# Reading a nanobody's interface with the toxin RelE

The target, the bacterial addiction module toxin RelE: MMEIFWTMLASQDRKRIREYIAEQNLMAAIELDERIGYSASSLAGQPYKGRNGRVEGTRELVIHPHFVLVYEVDSQWGKVYILRVLHTAQKWP

The starting nanobody: QLQLVESGGGLVQAGGSMRLSCAASRNTDMDGMGWHRQAPGKQRELVAKIEINAIEYADSVKGRFTISRDNTKNTVYLQMNSLKVEDTAVYYCAAHEFWRTAEYWGQGTQVTVSS

Folding the sequences together gives this model.
């Protein structure tokens, strides 16, 4: 089982998404935020289930038709770093 | 529900400039926002679209039109320069919601380019 770490940028992404949706629909914001958290946690047992990322050394997990979790796997130290939570239409890096 | 109100249209000479505004009834910072136009007897076509950090233009307007947003005013703009008679159309503001498949349209504003 890999250990999951949330970077500052990924945590900020997650907070901004939650806050934006909550102003419009609180229940939808809660449900999406829980799905983001669950999807990240699933990488502990399946760190490679996401596709190869657009940036070398990263992977991407589709967590919703509109959202992507960008992460890195450090297999030497048994860690997964959640780098960003992005909308699929969002240009990154 | 999201409401969109366009303004800024009117009559302009060919070669001139005009700026359209689309006021939204709520914060749209993360929504997809765009402008479409419909000339008489033609189908509505995309003119410009702005996402969180990506912008797309129709080939016919690249280099002449600029889409932007002012998040402090919940407003999206279309700056139109070097206007041509073929730019004459009703211009519509559209929004695509960030977190679900939903689409909203304004009432449209007429732009008329005279020679």
């Amino acid at each position: 089982m890999m250990e999951i770490f949330w970077t500052m940028l990924a945590s900020q992404d997650r907070k901004r998404i939650r806050e934006y949706i909550a102003e419009q629909n609180l229940m939808a914001a809660i449900e999406l935020d829980e799905r983001i958290g669950y999807s990240a946690s699933s990488l502990a047992g399946q760190p490679y289930k996401g596709r190869n990322g657009r940036v070398e050394g990263t992977r991407e997990l589709v967590i919703h038709p509109h959202f992507v979790l960008v992460y890195e796997v450090d297999s030497q130290w048994g860690k997964v770093y959640i780098l960003r939570v992005l909308h699929t239409a969002q240009k990154w890096p | 529900q999201l409401q969109l109100v366009e303004s800024g249209g009117g009559l302009v000479q060919a070669g001139g400039s005009m700026r359209l505004s689309c006021a939204a009834s709520r914060n749209t910072d993360m929504d997809g926002m765009g402008w479409h136009r419909q000339a008489p007897g033609k189908q509505r076509e995309l003119v410009a679209k702005i996402e969180i950090n990506a912008i797309e233009y129709a080939d016919s307007v690249k280099g002449r039109f600029t889409i932007s947003r002012d998040n402090t005013k919940n407003t999206v703009y279309l700056q139109m320069n070097s206007l041509k008679v073929e730019d004459t159309a009703v211009y519509y503001c559209a929004a695509h919601e960030f977190w679900r498949t939903a689409e909203y349209w304004g009432q449209g504003t007429q732009v008329t380019v005279s020679s």

Residues are numbered sequentially along each chain, without an antibody scheme. The site on RelE combines a helical surface, including I17, Y20, I21 and Q24, with strand residues F67 and H87 and the loops around H66 and K91. Initially, the nanobody's CDR1 loop gathers around target Y20, CDR2 meets Q90 and K91, and CDR3 sets aromatic side chains against I21 and its surroundings.

All structures and effects on binding here are computed, not measured. Each mutant is made from and compared with the working design, the best sequence so far.

## 1. R26N and N53Y

Does the R26N, N53Y mutant show enhanced affinity over the starting design?

Prediction: No, greatly diminished. In CDR1, R26 hydrogen-bonds to target Y20 and rests against Q24, while N53 in CDR2 bonds to the backbone of target K91. The mutant has no reliably modelled pose. Lost reach at 26 or added bulk at 53 could be responsible.

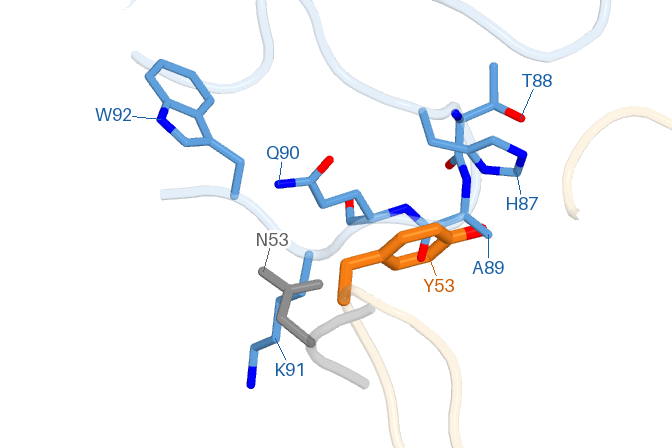
N53Y overlaid on the earlier pose near target Q90, K91 and W92, with the old side chain gray, the new one orange and target residues blue. The close-ups each come from a single predicted structure, whose polar contacts are dashed; the description keeps to bonds found in a majority of the models.

## 2. D29V

Should I expect D29V to leave binding intact, or change it?

Prediction: Change it, for the worse. D29 in CDR1 bonds to target Y20 through its backbone. Valine has the same backbone atoms, but its branched, nonpolar side chain may favor another loop shape. Its own contacts are uncertain.

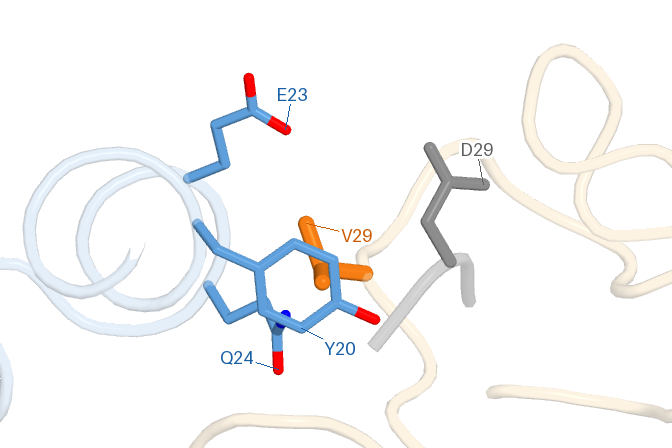
D29V overlaid on the earlier pose beside target Y20, E23 and Q24.

## 3. R26H

How should R26H rank against the working design in binding RelE?

Prediction: Below it. Histidine can form hydrogen bonds, but it is shorter and less flexible than arginine and may fail to reach target Y20 and Q24. No dependable pose is available to check this.

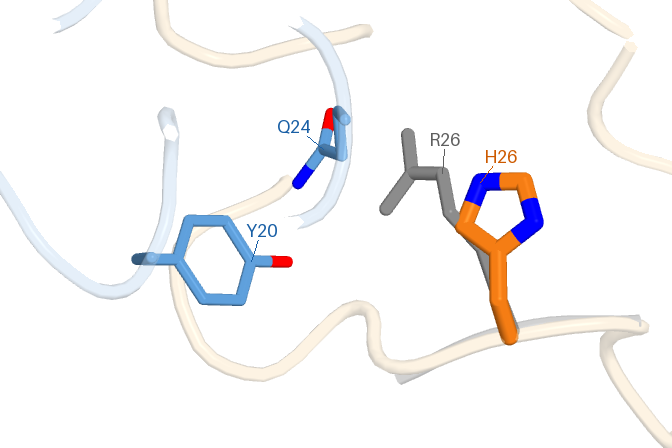
R26H placed on the earlier pose, with target Y20 and Q24.

## 4. N53G

After N53G, does the nanobody attach better than before?

Prediction: No, it attaches less well. Glycine removes the amide that bonds to the backbone of target K91 and may also loosen CDR2. Either could explain the decline, though the mutant's placement is unclear.

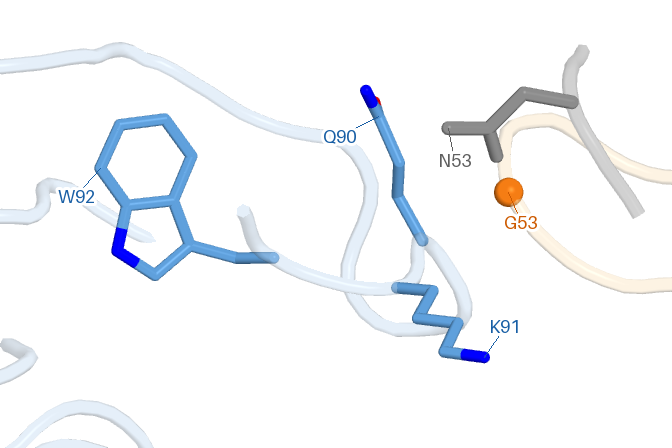
N53G near target Q90, K91 and W92.

## 5. I52N and E97A

What's the binding verdict on I52N with E97A?

Prediction: Unfavorable, with much weaker binding. I52 in CDR2 lies against target Q90, whereas E97 in CDR3 only grazes target Q24. The mutations make a packing residue polar and remove a charge. No clear pose emerges, and their effects cannot be separated.

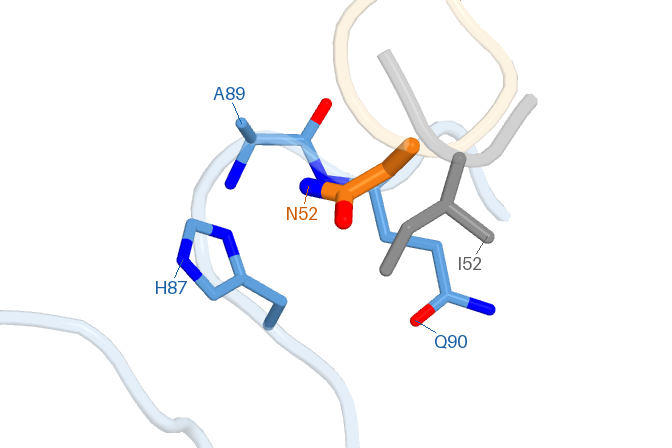
I52N set on the earlier pose near target H87, A89 and Q90.

## 6. I52N and W99K

A colleague thinks I52N with W99K alters binding. What is your opinion?

Prediction: It does, and binding is far poorer. W99 in CDR3 sits against target I21, N25 and A28 and hydrogen-bonds to Q24. A charged, flexible lysine seems a poor substitute on this partly nonpolar patch. However, the new contacts are unresolved, and I52N, shared with mutant 5, may also contribute.

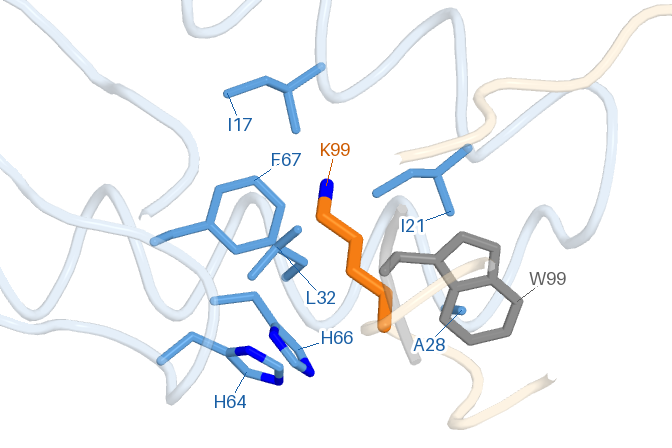
W99K overlaid on the earlier pose among target I17, I21, A28 and F67.

## 7. A54L and E97R

Does the A54L, E97R mutant show enhanced affinity over the working design?

Prediction: No, diminished. The small A54 in CDR2 fits against target K91, where leucine might be crowded. E97R reverses a charge at the interface's edge, near target Q24. The mutant cannot be placed with confidence, and either mutation could be the cause.

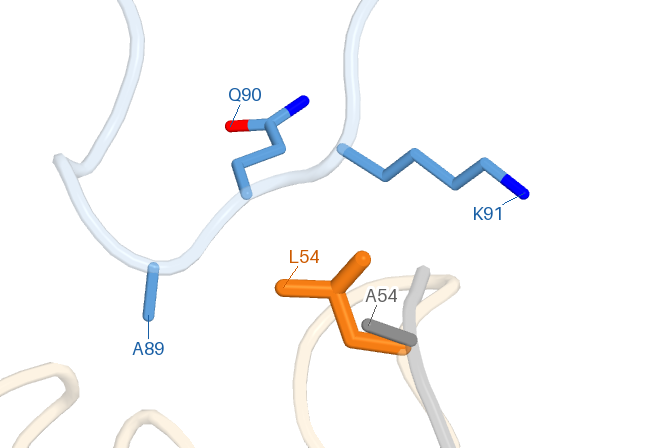
A54L placed on the earlier pose beside target A89, Q90 and K91.

## 8. D29S and W99Y

Should I expect D29S with W99Y to preserve binding, or change it?

Prediction: Change it, for the better. Y99 keeps an aromatic ring against target I21 and A28, though tryptophan's contact with N25 and bond to Q24 are gone. S29 only brushes target Y20, where D29 made a backbone hydrogen bond, and nearby binder N27 gains a bond to target E23.

Removing a negative charge near E23 may help CDR1 settle, and a smaller ring may suffice at 99, but neither mutation can be credited alone. Both enter the working design.

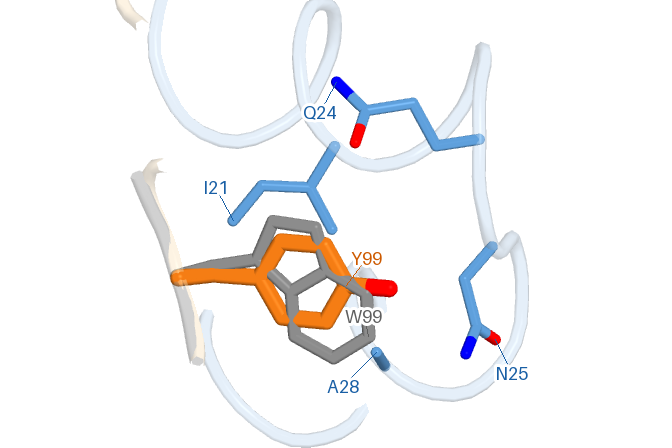
W99Y with target I21, Q24, N25 and A28.

## 9. R100S and T101L

Where does the R100S, T101L mutant rank against the working design?

Prediction: Far below it. R100 and T101 in CDR3 make only glancing contact with target H66, and the mutant has no trustworthy pose. These contacts do not explain so large a drop. The pair is not adopted.

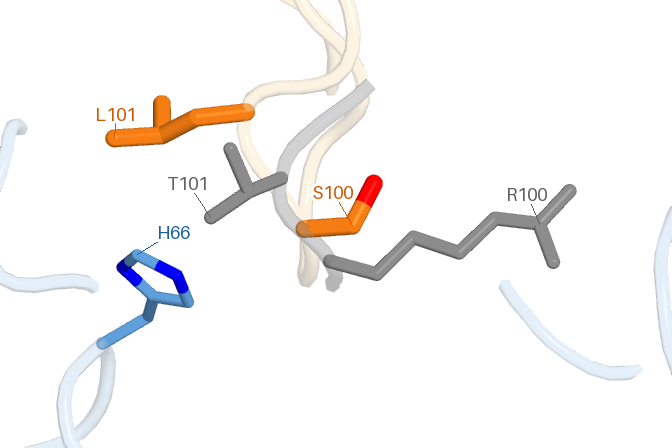
R100S and T101L overlaid on the earlier pose beside target H66.

## 10. T28I

Could you say whether the nanobody attaches better after T28I?

Prediction: Yes, it attaches better. Threonine and isoleucine alike scarcely reach target Y20 from this CDR1 position, so direct contact does not explain the gain. Elsewhere, binder A54 recovers the packing against target K91 that it had at the start, perhaps through a small shift in seating. T28I joins D29S and W99Y in the working design.

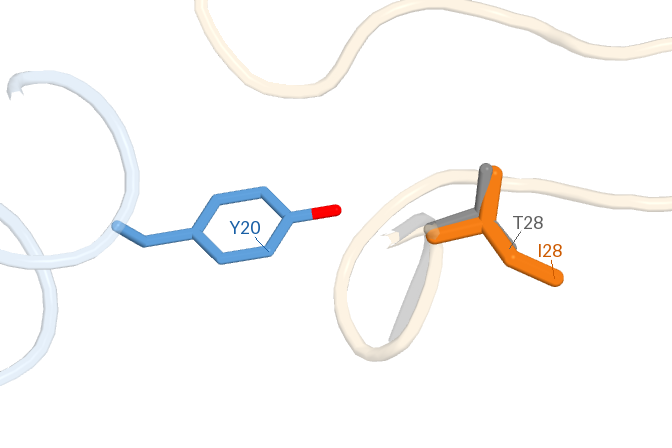
T28I beside target Y20.

## 11. R26N

What's the binding verdict on R26N by itself?

Prediction: Unfavorable, with far weaker binding. In the working design, R26 leans on target Q24, while the mutant's contacts cannot be assigned. Histidine and asparagine both fall short here, suggesting that arginine's length or positive charge matters.

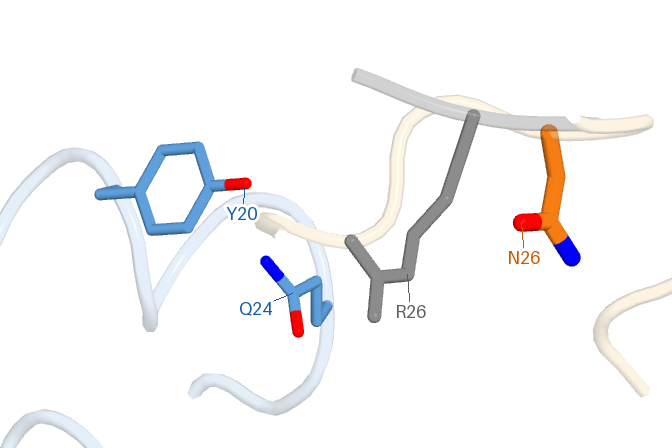
R26N set on the earlier pose near target Y20 and Q24.

## 12. T101Q

Is it true, as my colleague thinks, that T101Q binds differently from the working design?

Prediction: Yes, much more poorly. By now, binder T101 hydrogen-bonds to target H66 through both backbone and side chain. Glutamine is also polar, but its amide lies farther out than threonine's hydroxyl and may not fit that geometry. No convincing pose results. A need for a compact polar residue would also fit mutant 9, which carries T101L.

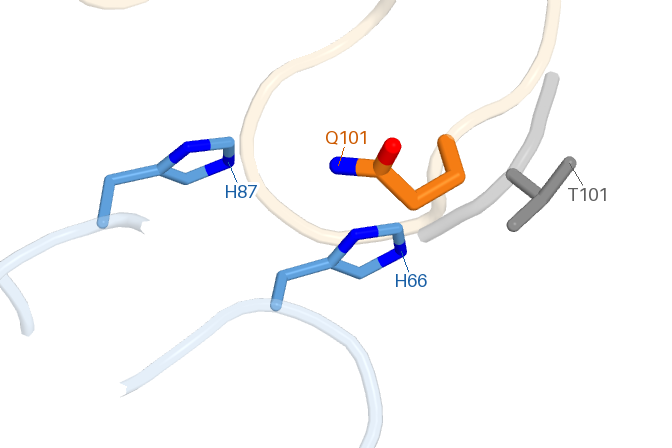
T101Q overlaid on the earlier pose, with target H66 and H87.

## 13. M30F

Does M30F enhance affinity over the working design?

Prediction: No, affinity is sharply diminished. Like methionine, phenylalanine at this CDR1 position lies against target R16 and Y20. However, its backbone no longer bonds to Y20, and binder A54 loses contact with target K91. The rigid ring may displace a loop that flexible methionine lets sit close.

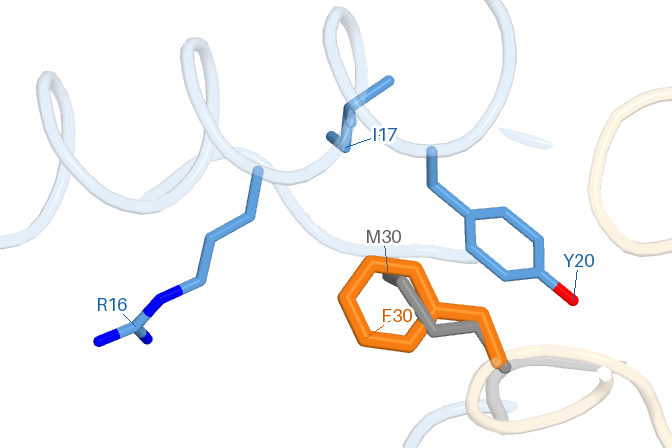
M30F against target R16, I17 and Y20.

## 14. N53H

Will N53H leave binding intact, or change it?

Prediction: Change it, much for the worse. Binder N53 both nestles against target K91 and bonds to its backbone. Histidine's larger ring may misplace the hydrogen-bonding group, although its position is uncertain. Glycine also loses ground, as does the pair containing N53Y, suggesting a preference for asparagine's size and amide together.

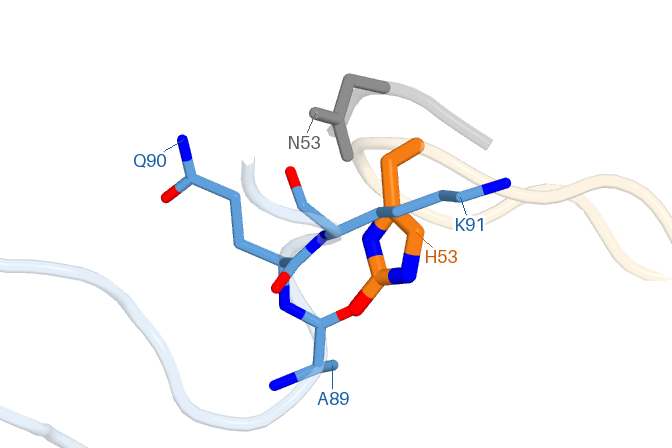
N53H near target A89, Q90 and K91.

## 15. F98G and T101G

How should F98G with T101G be ranked against the working design?

Prediction: Far below it. F98 in CDR3 nests among target I17, Y20, I21, F67 and H87, and its backbone bonds to H87. The glycines remove that ring and the T101 hydroxyl that bonds to target H66, and probably make the loop more mobile. No settled pose is found, and each mutation's share of the loss is unknown.

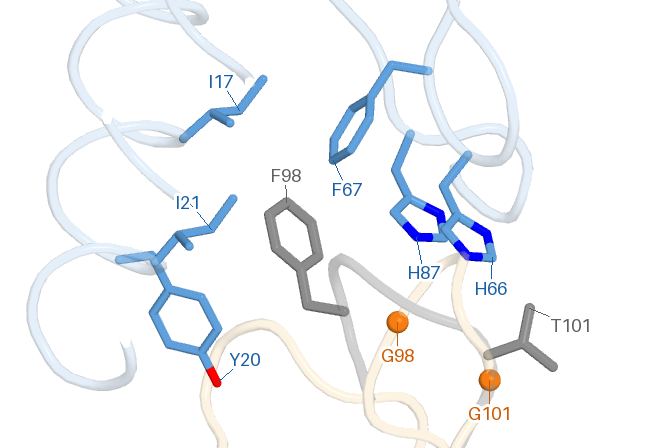
F98G and T101G placed on the earlier pose among target I17, Y20, I21, H66, F67 and H87.

## 16. R100S

After R100S alone, does the nanobody attach better than before?

Prediction: Yes, it attaches better. R100 only skims target H66, whereas S100 bonds to it through its own backbone. Binder Y99 gains a hydrogen bond to target N25, though A54 loses its packing against target K91. The smaller side chain may let CDR3 approach more closely. This points to T101L as the likely problem in mutant 9, although that mutant also lacks T28I. R100S is kept.

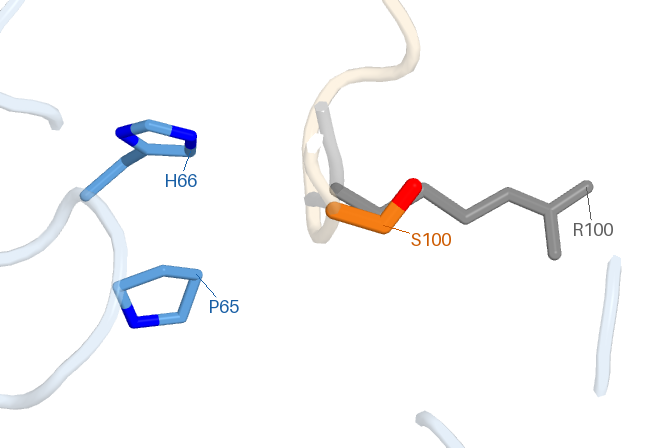
R100S beside target P65 and H66.

## The resulting design

The best design overall carries T28I, D29S, W99Y and R100S: QLQLVESGGGLVQAGGSMRLSCAASRNISMDGMGWHRQAPGKQRELVAKIEINAIEYADSVKGRFTISRDNTKNTVYLQMNSLKVEDTAVYYCAAHEFYSTAEYWGQGTQVTVSS

It is predicted to bind far better than the start, with moderate confidence in the modelled interface.

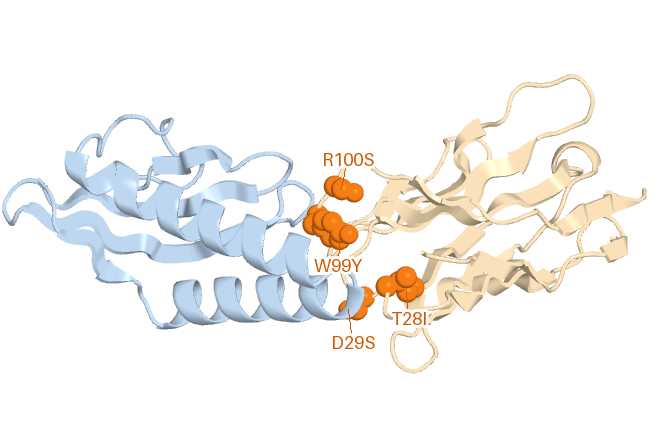
The whole final complex, with RelE pale blue, the nanobody pale orange and side chains that differ from the start as orange spheres.

## What does RelE want from a binder?

In CDR3, the predictions favor aromatic residues followed by small polar ones. Binder F98 bridges the target's helical and strand surfaces, while Y99 covers target I21 and A28 and bonds to N25. Serine suits position 100, beside target H66. Threonine is preferred at 101, although its bonds to H66 appear in only some models.

In CDR1, they favor a loop fitted around target Y20, with backbone hydrogen bonds from N27, S29 and M30 and a side-chain bond from D31. The long R26 reaches target Q24, N27 bonds to target E23, and flexible M30 lies against target R16. Isoleucine is preferred at 28 for reasons the contacts leave open. In CDR2, E51 and I52 rest against target A89 and Q90, respectively, and the compact amide of N53 holds the backbone of target K91.

The predictions argue against shorter residues at binder position 26, valine at 29, a rigid ring at 30, replacing N53 and lengthening T101. I52N, A54L, E97A, E97R, F98G and W99K also warrant caution, though they appear only in paired mutations.